Fitting a two-helix minibinder to an acetyltransferase

The surface this binder covers runs from a helix, across several loops, to a set of strands, and mixes greasy patches with charged side chains. It belongs to an alphaproteobacterial acetyltransferase annotated as a ribosomal protein N-acetylase.

The target sequence: MGVKIETSRLTLRPWADQDIEQLSRGLNDLELAKWLAFVPHPYSMSHAQNWVKRCQEISSTTDRPIAYEFAIELKPERTVIGGVSLNKIDWKLGTAGGGIWIAKPYQGRGYGREAFEAKIRFAFGALGLTKLVNGYFDGNENSWTMQHKLGYRRTGEVPARCMADGRQTIEHVTTLLRSDWKDRAD

The starting binder, 63 residues long: MSKKEKYLLFMIEQFIPQLIREMKIFKVQNGGKPSPEERKKFIKKQENELEDFIDHVKKYLKR

The two are predicted to dock like this:
């Protein structure tokens, strides 16, 4: 499934073998990984290889995959600067999850919001999903600010353990309904 | 550890924590009181995901 999404500055596309080195360097940053639920630290070449392999297996299965895993590629140089996911897709209920990360040199430039918004538009438009469920670890105000500006609401709290550093924390659960989505980035 | 064993461990370490998270989120949705229909759909979803994971592991071990 070779889904490709274009934005003004980014291409969201399937992970490929040439991405492994950039992926491993980008996620091997504890200050980033401590905010992500399922990223080990240190993040090795082996972890990146396994991630890309898994993503390729998912995309080869059916027309209705359980996830779309995107590398975020910056135009025009085609540098991979992060990843954004649409995962845990329930085609019956019309729901999905998925997070985002941006490598440290590229943070603070609006790329995260641009990519996350493109994922939302894909989910509600092209795929016809009706509800997105996300979250953020307590203290991750940048993620909350982005999600809130995109229309997410907090809808619960769950205890969580950060994979990267073992920290016990709270994950704030967030929800966006298609019925509340107005395509605000136009 | 072999490449095959490392990949299997990677899959387990990715799958199990995510399954646990899905269960936690389900418990807080709907004020912690899902309808019988919602509970049935969630259980079926979890069963399907677990069966798919088991099938994937079996297939990988036979390569």
């Amino acid at each position: 499934m070779g889904v490709k999404i274009e934005t003004s500055r980014l291409t969201l596309r399937p992970w490929a073998d040439q991405d492994i080195e950039q992926l491993s360097r980008g996620l091997n940053d504890l200050e980033l990984a401590k905010w992500l639920a399922f990223v080990p630290h240190p993040y090795s070449m082996s972890h990146a290889q396994n991630w890309v392999k898994r993503c390729q297996e998912i995309s080869s299965t059916t027309d209705r995959p359980i996830a779309y895993e995107f590398a975020i590629e910056l135009k025009p140089e085609r540098t991979v600067i992060g990843g954004v996911s649409l995962n845990k897709i329930d085609w019956k209920l019309g729901t999905a999850g998925g997070g985002i990360w941006i490598a440290k040199p590229y943070q603070g430039r609006g790329y995260g919001r641009e990519a996350f918004e493109a994922k939302i538009r894909f989910a509600f438009g092209a795929l016809g999903l009706t509800k997105l469920v996300n979250g953020y670890f307590d203290g991750n105000e940048n993620s909350w600010t982005m999600q809130h500006k995109l229309g997410y609401r907090r809808t619960g709290e769950v205890p969580a353990r950060c994979m990267a550093d073992g920290r016990q924390t709270i994950e704030h659960v967030t929800t966006l309904l298609r019925s509340d989505w107005k395509d605000r980035a136009d | 550890m072999s490449k095959k064993e490392k990949y299997l461990l990677f899959m387990i370490e990715q799958f199990i924590p995510q399954l646990i998270r899905e269960m936690k989120i389900f418990k807080v949705q709907n004020g912690g009181k899902p309808s019988p229909e919602e509970r049935k759909k969630f259980i079926k979803k979890q069963e399907n995901e677990l069966e798919d994971f088991i099938d994937h592991v079996k297939k990988y071990l036979k390569r």

Every structure and binding outcome here comes from prediction, and nothing has been measured. Each round applies one or more swaps to the incumbent, the best design so far. Swaps always refer to the binder.

What happens with Q14A, which trims a first-helix glutamine that hydrogen bonds to the backbone of the target's Phe38? Binding is predicted to weaken. Ala14 makes no lasting contact, so the glutamine's reach to this loop probably matters.

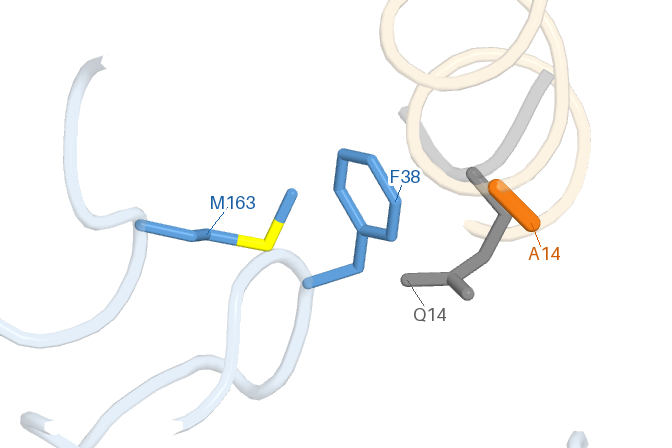
Q14A near the target's Phe38 and Met163, with the old side chain in gray, the new one in orange and target residues in blue. Throughout, dashed lines are the polar contacts of just the one model drawn; some don't hold up in repeat predictions, and the text doesn't count them.

How do Q18Y, K24Y and E49Y fare together? Gln18 rests on the target's Phe38 and Lys88, Lys24 touches Val158 and bonds to the Pro159 backbone, and Glu49 forms a salt bridge with Lys88. The trio is predicted to weaken binding sharply. No reliable pose emerges, so lost polar bonds and crowding by the rings are only guesses.

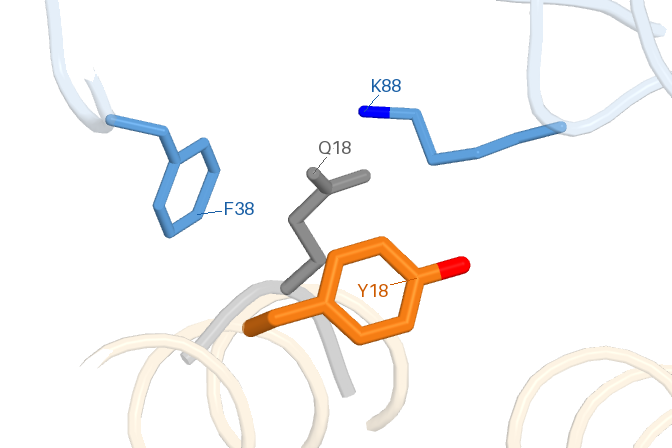
Q18Y beside the target's Phe38 and Lys88.

What about P17K, replacing a first-helix proline that lies against the target's Phe38? Predicted binding weakens greatly, again without a trustworthy pose. A positive charge may be unwelcome by that aromatic ring and the target's nearby Arg161.

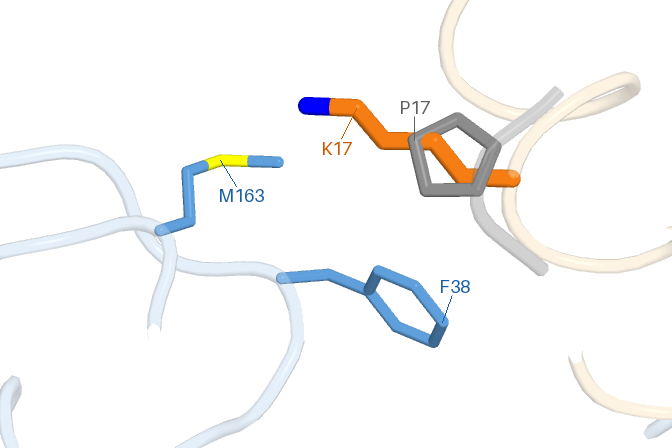
P17K with the target's Phe38 and Met163.

Where do Q14R, R21K and K24L lead? Gln14 and Lys24 bond to the target's backbone, while Arg21 leans on its Phe38 and pairs with Glu171. The set is predicted to weaken binding severely. The binder cannot be placed with confidence, and with several polar anchors altered at once, no single swap takes the blame.

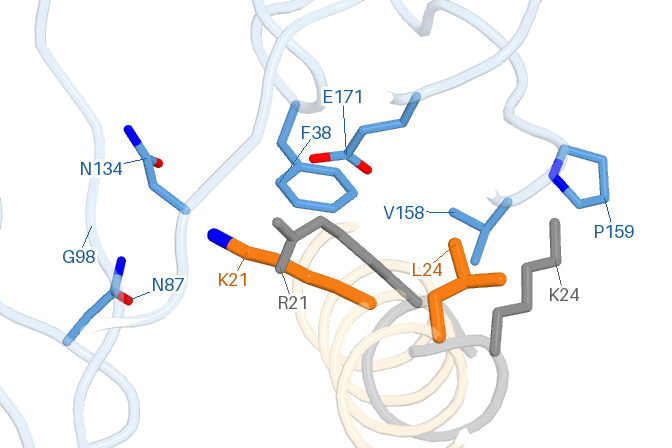
R21K and K24L, overlaid on the incumbent's pose, near the target's Phe38, Val158, Pro159 and Glu171.

What do Q18N, R21Q and Y60R do? The first two shorten residues touching the target's Phe38, and second-helix Tyr60 only grazes its Lys53. They are predicted to weaken binding. Asn18 bonds to Lys88 and Gln21 to Glu171 and the Pro159 backbone, but the salt bridge to Glu171 is gone. Arg60 takes Glu57 from the binder's Arg63 and sits near the like-charged Lys53. Either shift in charge could contribute.

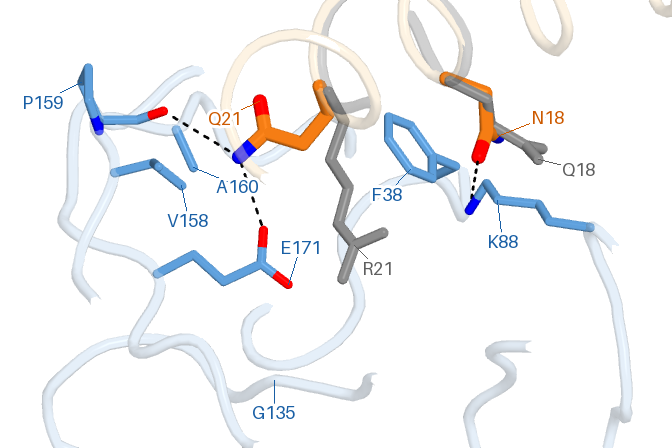
R21Q and Q18N among the target's Phe38, Lys88, Pro159 and Glu171.

How does the target take P17W, R21Y and K45D? Pro17 and Arg21 share its Phe38, and second-helix Lys45 touches its Asp90. Predicted binding stays about level. Trp17 lies on Arg161, while Tyr21 meets Phe38 and Val158 and hydrogen bonds to Glu171. Added packing may offset both the missing salt bridge and the repulsion between Asp45 and Asp90.

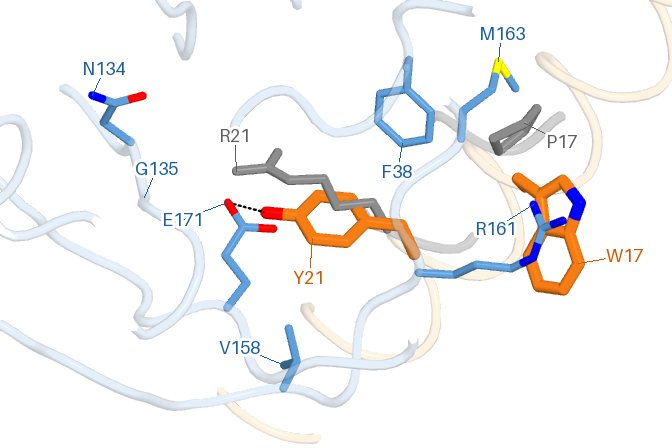
R21Y and P17W with the target's Phe38, Val158, Arg161 and Glu171.

What follows from Q18E, K45V and R63S? Gln18 touches the target's Phe38 and Lys88, Lys45 its Asp90, and the terminal Arg63 pairs with its Glu57. The combination is predicted to weaken binding. Glu18 and Val45 keep the same neighbors, but Ser63 lets go. Removing positive charges beside acidic target residues is a plausible cause.

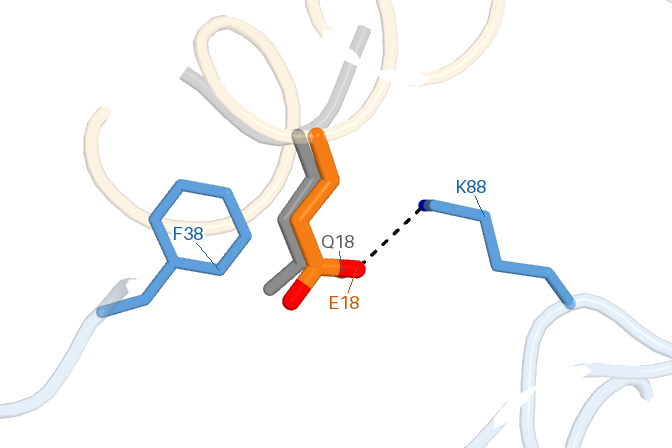
Q18E next to the target's Phe38 and Lys88.

And K6E, E22K and H56D? Lys6 brushes the target's Ser46 and Asn50, Glu22 lies against its Lys88, and His56 bonds to its Arg54 and Glu57. These swaps are predicted to weaken binding by a wide margin. Glu6 bonds to Ser46 and Asp56 pairs with Arg54, so the new bonds hardly explain the drop. Positive charge gathering around Lys88, from the binder's Lys22 and Arg21, may be involved.

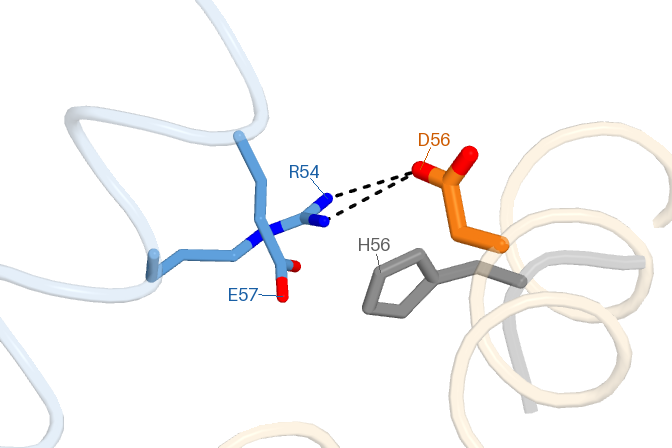
H56D with the target's Arg54 and Glu57.

What is the effect of F10Y, Q14D and Y60K? Phe10 sits on the target's Asn50 and Trp51, Gln14 bonds to its Phe38 backbone, and Tyr60 skims its Lys53. Weaker binding is predicted. Tyr10 loses Trp51, Asp14 disengages as alanine did, and Lys60 takes over Glu57 much as arginine did. The last two echo earlier setbacks, though neither is isolated here.

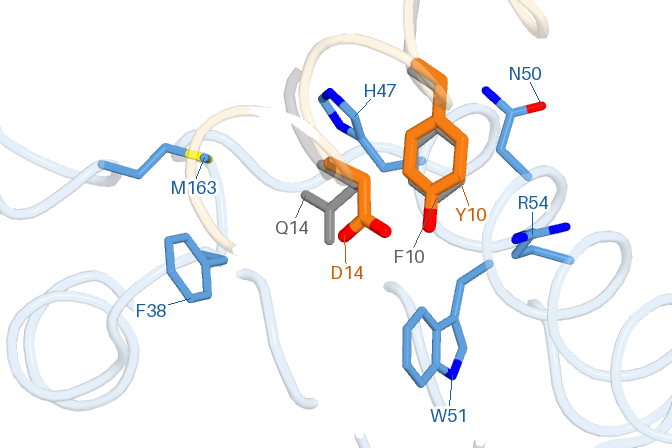
F10Y and Q14D near the target's Phe38, Asn50 and Trp51.

What comes of K41Y, at a second-helix lysine that touches the target's Leu93? This swap is predicted to strengthen binding, and the variant becomes the incumbent. Tyr41 spreads across Asp90, Lys92 and Leu93 and hydrogen bonds to Asp90, which now also forms a salt bridge with the binder's Lys45. A broad ring with a polar tip seems well matched to this partly greasy, partly charged loop.

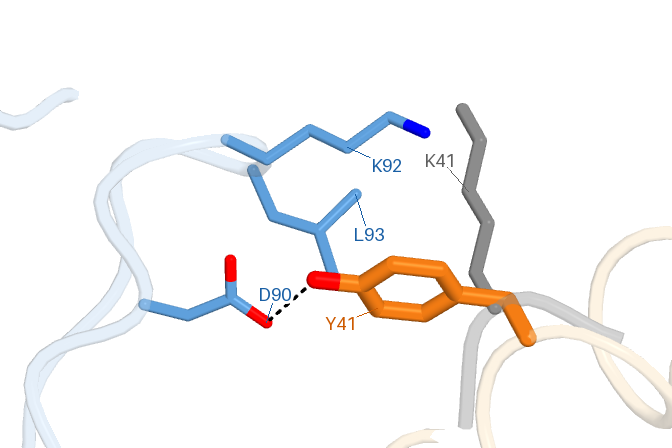
K41Y against the target's Asp90, Lys92 and Leu93.

With Tyr41 in place, how does K45N fare, changing the lysine paired with the target's Asp90? Predicted binding is essentially unchanged. The pose shifts, and Asn45 bonds to the backbone of the target's Ile89 while still touching Asp90, perhaps compensating for the lost bridge.

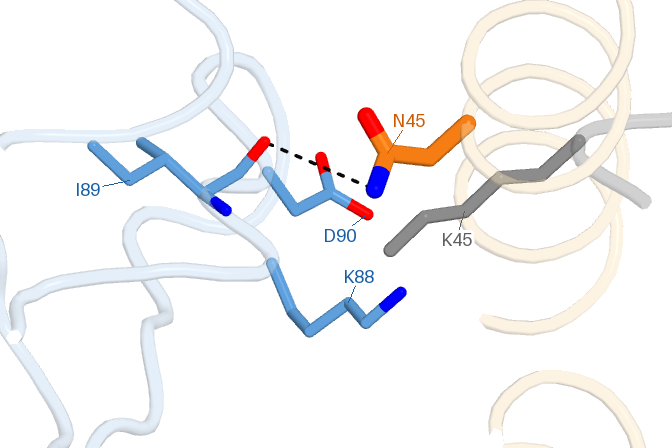
K45N near the target's Lys88, Ile89 and Asp90.

What about E13L, V28L and R63K? Glu13 grazes the target's Met163, Val28 rests on its Val158, and Arg63 lies near its Lys53. Binding is predicted to hold steady. Leu28 reaches Gly156 and Val173 instead of Val158, Leu13 stays marginal, and Lys63 remains by Lys53, so contacts seem mostly to be traded.

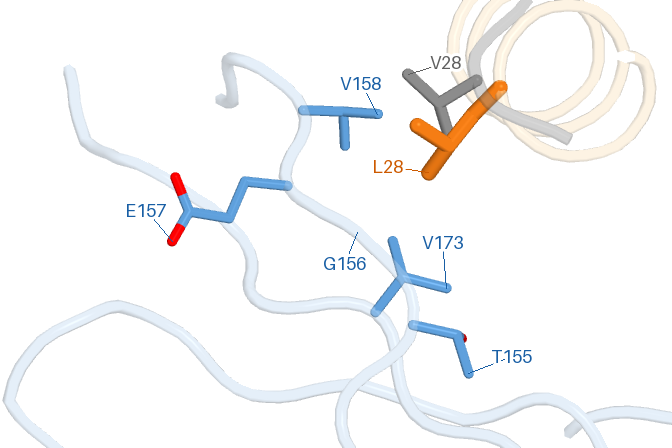
V28L beside the target's Gly156, Val158 and Val173.

How do F10Y, V28L and H56Y combine? Phe10 contacts the target's Asn50, Trp51 and Arg54, Val28 its Val158, and His56 bonds to its Glu57. The prediction is again a draw. Tyr10 moves to Pro40, His47 and Met163, Leu28 to Gly156 and Val173, and Tyr56 to Arg54. The binder's Pro17 slips off Phe38, so gains and losses may cancel.

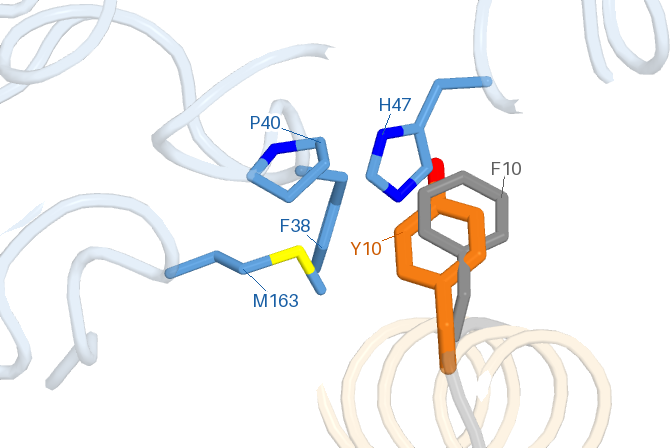
F10Y, with the old binder overlaid on the new pose, near the target's Phe38, Pro40, His47 and Met163.

What if F10Y and V28L come with P17M, at the proline touching the target's Phe38 and Met163? Together they are predicted to strengthen binding, and all three join Tyr41 in the new incumbent. Met17 spans Phe38, Arg161 and Met163, Tyr10 again settles by Pro40 and His47, and Leu28 covers Gly156, Val158 and Val173. The binder's Glu13 also pairs with Arg161. Flexible, nonpolar methionine plausibly fills this patch well, but the previous variant also differed at position 56, so the credit stays shared.

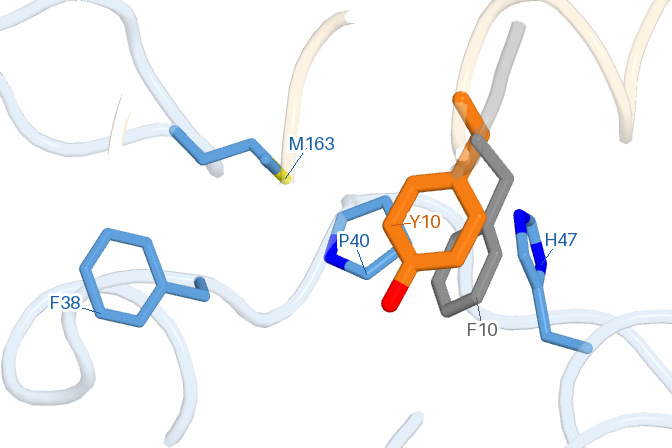
F10Y by the target's Pro40, His47 and Met163, with the earlier binder superposed on this pose.

Where do M17L, Q18E and K45V take it? Met17 spans the patch just described, Gln18 touches the target's Phe38 and bonds to its Lys88, and Lys45 pairs with its Asp90. They are predicted to weaken binding. Glu18 gains a salt bridge to Lys88, but Leu17 reaches only Phe38, Val45 cannot pair with Asp90, and the binder's Tyr41 loses Asp90 too. Thinner contact at both patches probably accounts for it.

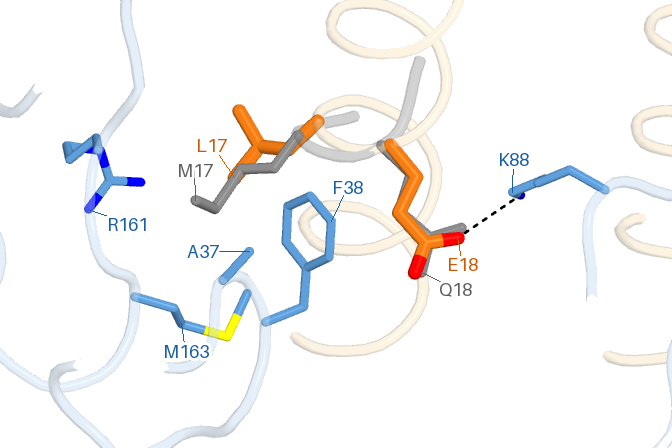
M17L and Q18E with the target's Phe38, Lys88, Arg161 and Met163.

And Q18E alone, at that same glutamine between the target's Phe38 and Lys88? Predicted binding barely moves, and the incumbent stays. A salt bridge replaces the hydrogen bond to Lys88 with no evident benefit. This points to M17L, K45V or both as the previous round's problem.

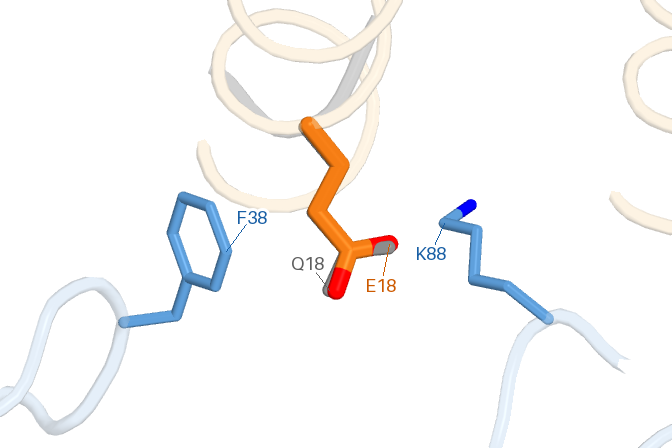
Q18E between the target's Phe38 and Lys88.

The best design overall carries F10Y, P17M, V28L and K41Y. It is predicted to bind far more strongly than the start, with a confidently modelled interface.

Its sequence: MSKKEKYLLYMIEQFIMQLIREMKIFKLQNGGKPSPEERKYFIKKQENELEDFIDHVKKYLKR

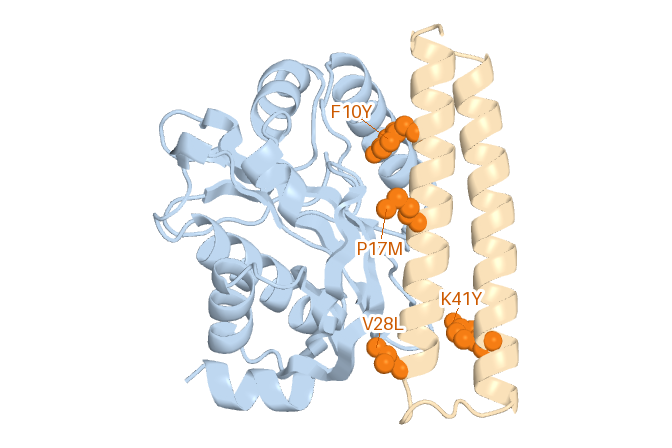
The final complex, with the target in pale blue, the binder in pale orange and the changed side chains as orange spheres.

What does this target want? The predictions favor a first helix that wraps the target's Phe38 and Met163, with glutamine at binder position 14 and a long nonpolar side chain at 17. Tyr10 against Pro40 and His47, and Leu28 against the strands, work in that company. On the second helix, the clearest single gain is tyrosine at 41, covering the loop from Asp90 to Leu93.

Around these, the predictions favor keeping polar partners: the binder's Arg21 for Glu171, Lys24 for the Pro159 backbone, glutamine or glutamate at 18 and Glu49 for Lys88, and lysine or asparagine at 45 beside Asp90. They argue against lysine at 17 and a short side chain at 14. More tentatively, since these came only in groups, they discourage valine at 45 and positive charges at 22 or 60, near the target's own lysines.